# A minibinder against a GatB/Yqey family protein

The starting design was a 64-residue minibinder that laid its first and third helices against a mostly helical face of a GatB/Yqey family protein from Elusimicrobiota.

Target sequence: MINKLKEDLKIYMKAQDIEKLNVVRGILNEINIRDMKNIKITDDEILKVLRSELKKRKESIESFEKGGRQDLIDKEKREIDVINKYLPSEITDDDLFAKVKAAADASADKSFGVVMKAAIAALNGAADGKRISAAVKKVLENK

Starting design: GERIRFSGEDLDRIMLGIYKVASSPEEAERFAERAERLIRRLSGDEEVAASFASFAADLVELMR

In silico complex, binder last:
């Protein structure tokens, strides 16, 4: 995963594509910060960086919508498209439910909070928190 | 004191400029070292300067 980011960095440097370069360089910088703190750089850690960068841009869009700045919204959307290139495909509802059920079955404590935490860890960002919460509620309601 | 803040986009523009004008990896390395020292001096921010240096290492490898 990190090799693909570095390859794309080179592509965007050669193309002089400042916008895409800024996105990929920002991702690599956050990874480097974690590496310098002796955090092992696994695919899971890289996914956390990607999701954090995605969240920041979604929050910026919400702010710019209040201000009516369509040009800034369009820019953020293009940057989100770049980030999405490195994220896995969205999980299906059936697979989400199965993973949440597996997490709930493995938990000794069946409380919503404990199962939710386990499900978030098991899914590793394959679904947003709203989808995970709904699936946890469904799993816990069935018993 | 007038400290200058460098955004990530500022660093990217500086690096693109170096890539465009340098004729060799060695020249790019020299330009990047000068830019890093200037960024550190003007910003007073070691993390920004270190981030630029890491990016410059990738630039030099790209040119090889």
């Amino acid at each position: 995963m990190i090799n693909k980011l570095k390859e794309d960095l080179k592509i965007y440097m050669k193309a002089q594509d400042i916008e895409k370069l800024n996105v990929v360089r920002g991702i690599l910088n956050e990874i480097n910060i974690r590496d310098m703190k002796n955090i092992k750089i696994t695919d899971d850690e890289i996914l956390k960086v990607l999701r954090s960068e995605l969240k920041k841009r979604k929050e910026s869009i919400e702010s710019f919508e209040k201000g009516g700045r369509q040009d800034l919204i369009d820019k953020e959307k293009r940057e989100i498209d770049v980030i999405n290139k490195y994220l896995p495909s969205e999980i299906t509802d059936d697979d989400l439910f199965a993973k949440v059920k597996a997490a709930a079955d493995a938990s000794a404590d069946k409380s919503f909070g404990v199962v939710m935490k386990a499900a978030i860890a098991a899914l590793n960002g394959a679904a947003d928190g709203k989808r995970i919460s709904a699936a946890v509620k469904k799993v816990l309601e069935n018993k | 004191g007038e400290r200058i803040r460098f955004s990530g986009e500022d660093l990217d523009r500086i690096m693109l400029g170096i890539y465009k004008v340098a004729s060799s990896p060695e020249e790019a390395e020299r330009f990047a070292e000068r830019a890093e020292r200037l960024i550190r001096r003007l910003s007073g921010d070691e993390e920004v300067a270190a981030s630029f240096a890491s990016f410059a290492a990738d630039l030099v490898e790209l040119m090889r």

All structures and outcomes here were computed predictions, and none was measured in an assay.

Binder helix 1 set D12 against target N22 and R25, while R13, L16 and Y19 covered the stretch from target M13 to L21. From helix 3, F55 reached into a patch formed by target L9, M13, L21 and R25. It was flanked by binder S51 at target N29 on one side, and by binder D58, L59 and L62 along the target's first helix on the other.

## Helix 1 at target I18 and N22

Trial 1 made the swap R13N, at a binder arginine that rested against target I18. For this variant, binding was predicted to be weaker than for the starting design. The binder could not be placed reliably, so there were no new contacts to read. Perhaps asparagine was too short to cover the isoleucine as arginine's aliphatic stem had. The starting design remained the template, meaning the best design so far and the base for the next trial.

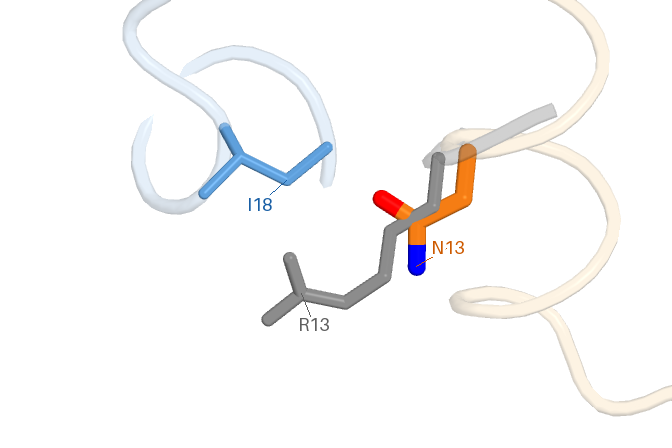
R13N beside target I18, with the old side chain gray, the new one orange and target residues blue. In every panel, a dashed line is a polar contact in that particular model; the text follows the consensus of the predictions, so the two can differ.

Trial 2 tried D12L. The aspartate had touched target L21, hydrogen-bonded to N22 and formed a salt bridge with R25. With D12L in place, the target was engaged less well in the prediction than by the template. No dependable arrangement emerged, but a leucine side chain cannot hydrogen-bond, and it probably left two polar partners unsatisfied.

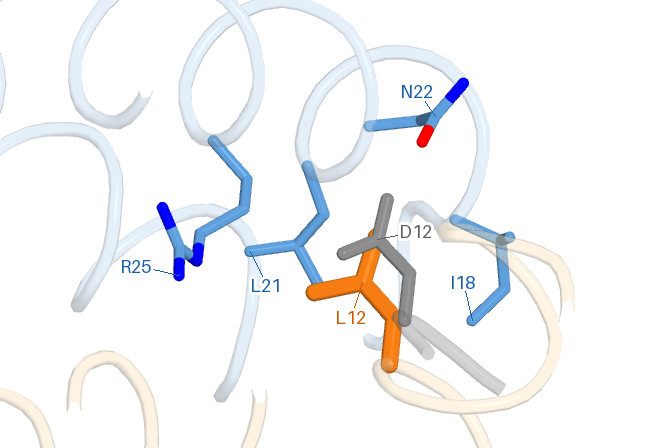
D12L among target I18, L21, N22 and R25.

## The surface around target L9

Trial 3 introduced D58L in helix 3, where the aspartate paired with target K6 and leaned on L9. Carrying D58L, the modelled complex appeared more stable than the template. The leucine lay against both target residues, suggesting that covering L9 and the lysine's hydrocarbon stem was worth more than the salt bridge. D58L was carried forward.

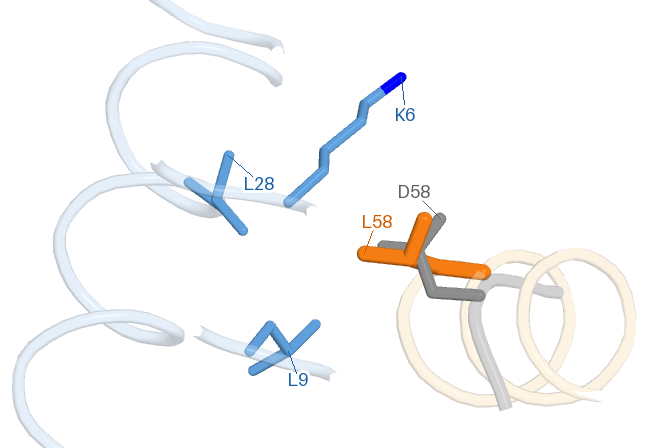
D58L with target K6, L9 and L28.

Trial 4 combined Y19D, F55E and L62V. Binder Y19 had covered target M13 and K14, F55 had met target L9, L21 and R25, and L62 had touched target L9 and K10, with a backbone hydrogen bond to the latter. For this variant, the predicted interface was far weaker than the template's, and its geometry was uncertain. Putting two carboxylates against largely nonpolar surface was a plausible cause, though the three swaps could not be separated.

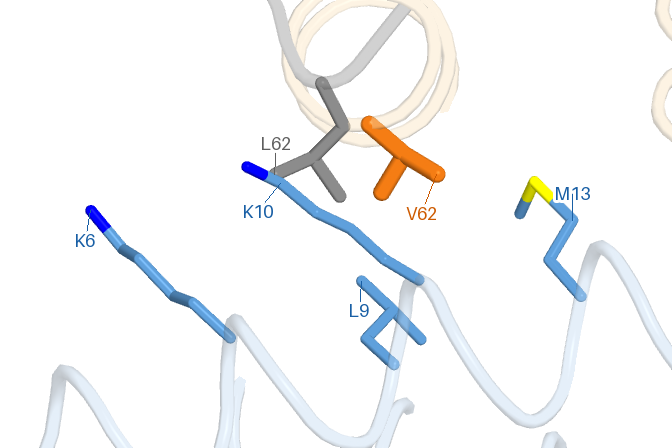
L62V with target K6, L9, K10 and M13.

## The polar edge at target N22, R25 and N29

Trial 5 made D12S, replacing the aspartate that still bonded to target N22 and R25. With serine in place, the target was predicted to be engaged better than by the template. Serine hydrogen-bonded to both residues. Elsewhere, binder E9 gained a backbone hydrogen bond to target N22, and binder M15 and K20 reached target M13 and Q16 respectively, although binder L16 left target L21. Taken with D12L, this suggested that the site suited a small hydrogen-bonding group and did not require a charge. D12S joined the template.

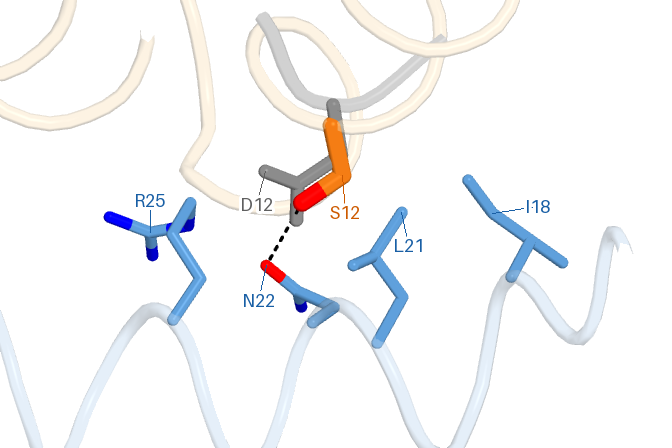
D12S among target I18, L21, N22 and R25.

Trial 6 tested S51Y, at a helix 3 serine that hydrogen-bonded to target N29. Carrying the tyrosine, the computed complex appeared far less stable than the template. The new residue lay against target R25 and N29 and hydrogen-bonded to R25, including its backbone, while binder M15 and L62 lost touch with target M13 and K6. The bulky ring may have made its local contacts at the expense of the wider fit.

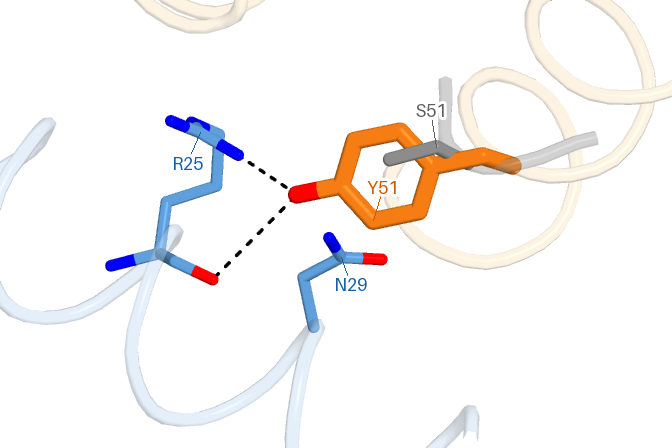
S51Y beside target R25 and N29.

Trial 7 made S51T at the same partner of target N29. For the threonine variant, predicted binding was weaker than the template's. The side chain only grazed target R25 and N29, the hydrogen bond was gone, and binder M15 again left target M13. The added methyl group possibly turned the hydroxyl away from its partner.

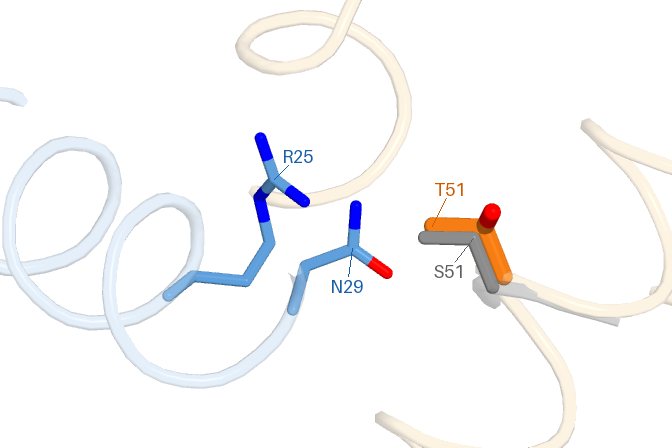
S51T beside target R25 and N29.

Trial 8 brought together S7T, S51D and L62F. Binder S7 sat in a loop without lasting target contact, S51 bonded to target N29, and L62 touched target K6 and K10. With these swaps in place, the target was engaged better in the prediction than by the template. Binder T7 stayed uninvolved, while D51 kept the bond to target N29 and added a salt bridge to R25. F62 spread over target K6, L9 and K10, without leucine's backbone bond to K10, and binder F55 regained target M13. A few contacts went, including a hydrogen bond from binder S54 to target N32. The salt bridge and the larger ring were both plausible contributors, but neither was isolated. All three swaps entered the template.

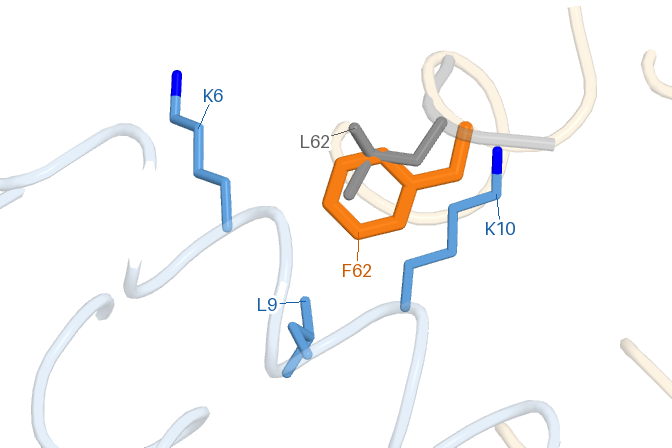
L62F against target K6, L9 and K10.

## Helix 1 near target Q16

Trial 9 combined L11A, Y19R and K20R. Binder L11 had only brushed target R25, Y19 had lain over target M13 and K14, and K20 had rested on Q16 in a target loop. Carrying these swaps, the complex was predicted to be far less stable than the template, with no trustworthy placement of the binder. Trading a ring for a positive charge beside target K14 may have hurt, but the other swaps could have shared the blame.

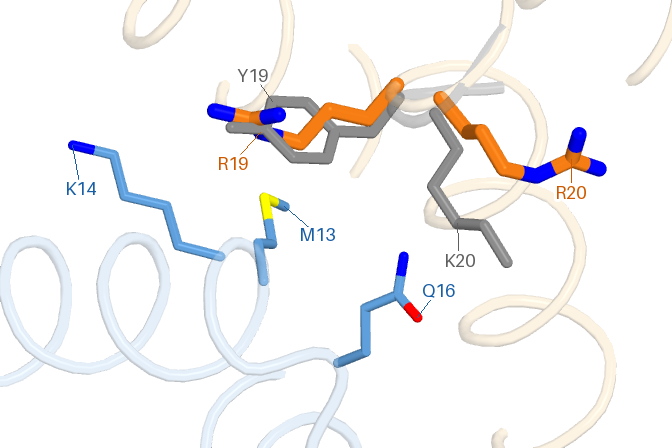
Y19R and K20R with target M13, K14 and Q16.

Trial 10 changed only the lysine against target Q16, as K20Q. For this variant, predicted binding was about the same as the template's. Glutamine replaced the packing contact with a hydrogen bond to target Q16, apparently an even trade. The template kept its lysine.

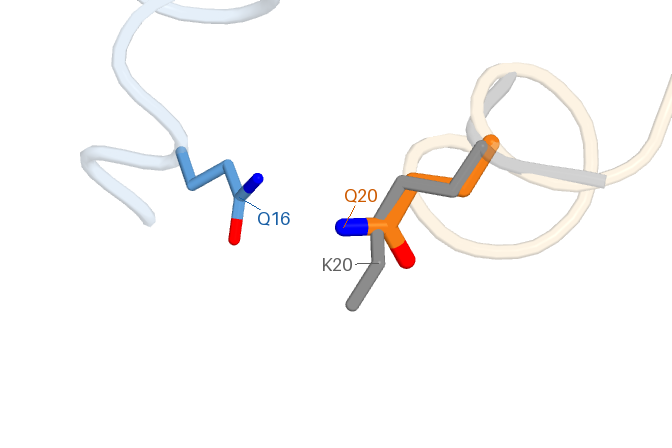
K20Q beside target Q16.

## Along helix 3

Trial 11 made D51L, removing the aspartate that bridged target R25 and N29. With leucine in place, the modelled target was engaged far less well than by the template. Leucine touched target N29 and N32 but made neither polar bond, and binder E9 lost its salt bridge to target K75. The same substitution had helped at position 58, probably because that site faced nonpolar surface, whereas this one faced groups needing polar partners.

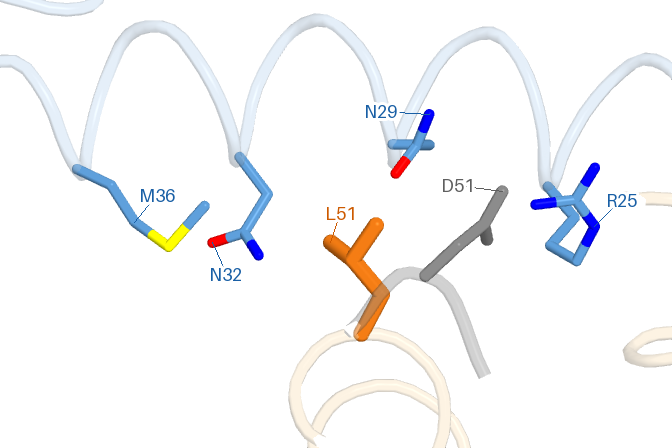
D51L with target R25, N29, N32 and M36.

Trial 12 tried F55Y, at the ring seated among target L9, M13, L21 and R25. Carrying that one extra hydroxyl, the predicted complex appeared far less stable than the template. Tyrosine kept target L9 and R25 but lost M13 and L21, and binder E9 lost its backbone bond to target N22. The patch likely had neither room nor a partner for the hydroxyl.

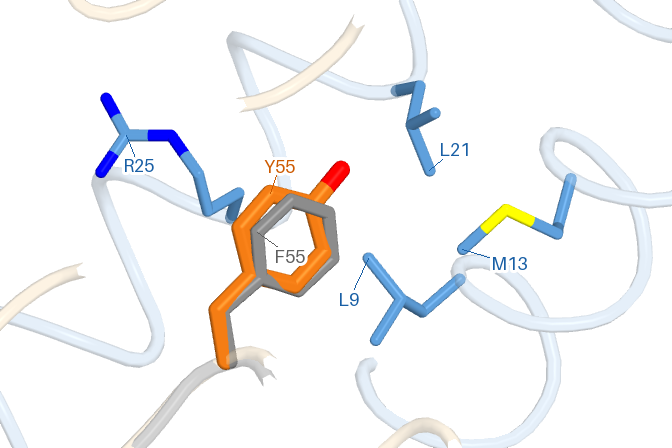
F55Y among target L9, M13, L21 and R25.

Trial 13 combined K20E, L58Q and F62L. Binder K20 had touched target Q16, while L58 and F62 shared target K6 and L9 and reached L28 and K10 respectively. For this variant, the computed interface was far weaker than the template's. E20 hydrogen-bonded to target Q16, Q58 scarcely reached leucine's former partners, and L62 held only target K10. Uncovering target K6 and L9 seemed the likeliest cause, though no single swap could be blamed.

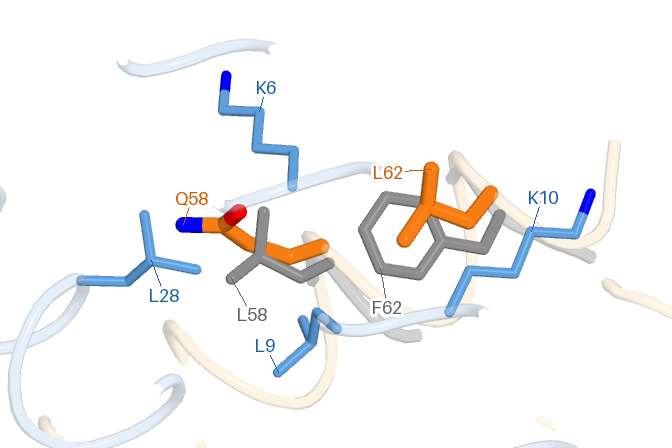
F62L and L58Q with target K6, L9, K10 and L28.

Trial 14 made D51N, F55Y and L58D, altering the salt bridge to target R25, the central ring and the leucine on target K6, L9 and L28. With these in place, predicted engagement of the target fell far below the template's, and no reliable binding mode was found. F55Y had already been costly alone and L58D undid an earlier gain, so the effect of neutralizing position 51 remained unknown.

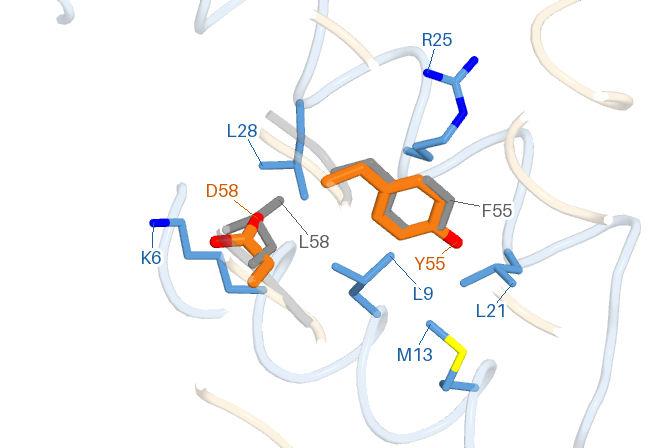
F55Y and L58D with target K6, L9, M13, L21, R25 and L28.

## The nonpolar contacts at target M13 and L28

Trial 15 tested L16I, where the binder leucine lay against target M13, Q16 and I18. Carrying isoleucine, the modelled complex appeared about as stable as the template. It kept those partners and added target L21, and binder M15 regained target M13, but binder S12 lost its hold on target N22. The gains and losses may have cancelled, and leucine stayed.

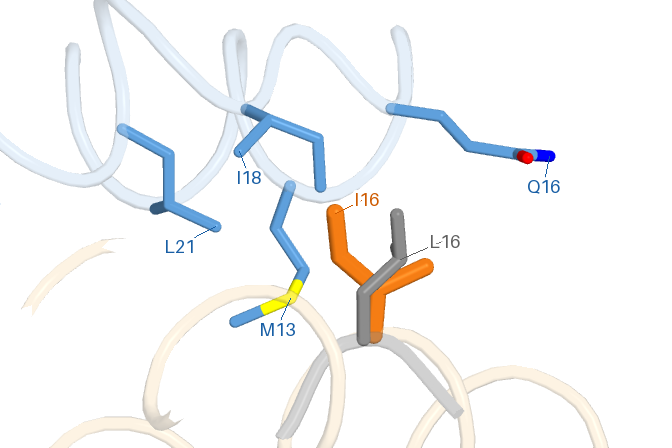
L16I among target M13, Q16, I18 and L21.

Trial 16 combined Y19Q, D51T and L58F. Binder Y19 had covered target M13 and K14, D51 had bonded to target R25 and N29, and L58 had met target K6, L9 and L28. For this variant, binding was predicted to be far weaker than the template's. The placement was too uncertain for contacts to explain this, although losing both the tyrosine ring and the salt bridge could have sufficed. L58F could not be judged separately.

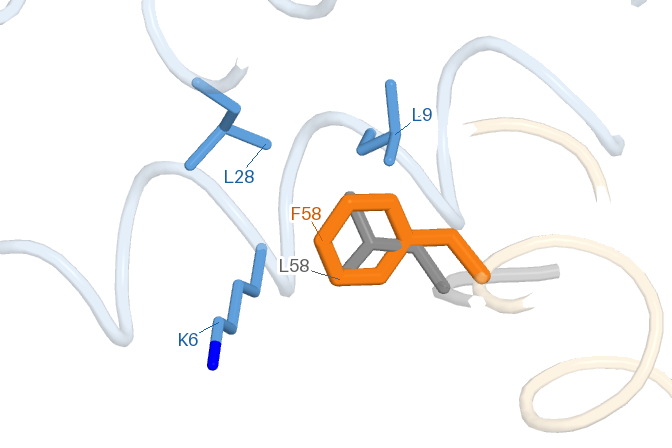
L58F with target K6, L9 and L28.

Trial 17 made L58Y alone, at the same leucine over target K6, L9 and L28. With tyrosine in place, the target was expected to be engaged about as well as by the template. The ring kept all three partners, suggesting that this site accepted an aromatic side chain without profiting from it. The swap was not kept.

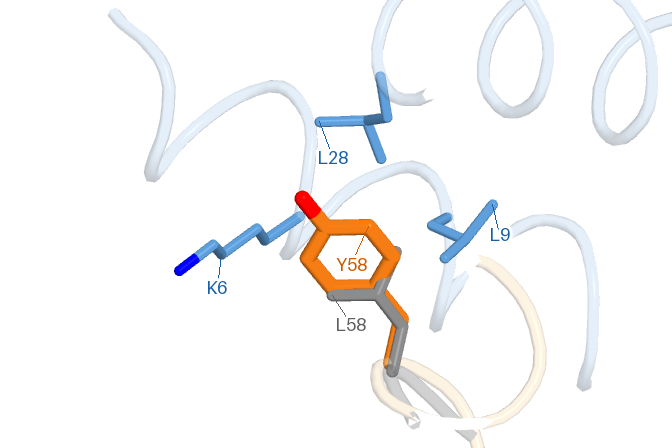
L58Y with target K6, L9 and L28.

## What the target wants

The best design came from trial 8 and carried S7T, D12S, S51D, D58L and L62F. Its interface was modelled with confidence, and it was predicted to bind far better than the start.

Final design: GERIRFTGEDLSRIMLGIYKVASSPEEAERFAERAERLIRRLSGDEEVAADFASFAALLVEFMR

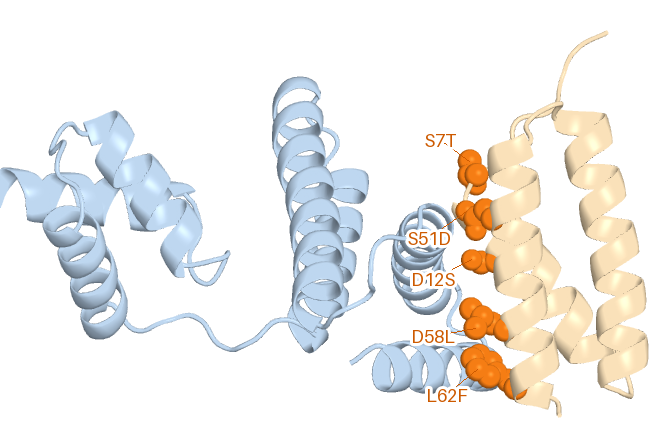
The whole final complex, with the target pale blue, the binder pale orange and the side chains that differ from the start as orange spheres.

The predictions favored a nonpolar center with short polar residues at its edge. On helix 3, that meant phenylalanine at 55 against target L9, M13 and L21, and leucine or tyrosine at 58 over target K6, L9 and L28. Phenylalanine at 62 extended this cover, though it was never tested alone. At the edge, they favored serine at 12 beside target N22 and aspartate at 51 between target R25 and N29.

On helix 1, arginine was preferred to asparagine at 13, while 16 accepted leucine or isoleucine and 20 accepted lysine or glutamine. Binder Y19 seemed worth keeping, on the evidence of combined swaps only. The predictions argued against leucine at 12, against tyrosine, threonine or leucine at 51, against aspartate at 58, and against adding even a hydroxyl to the ring at 55.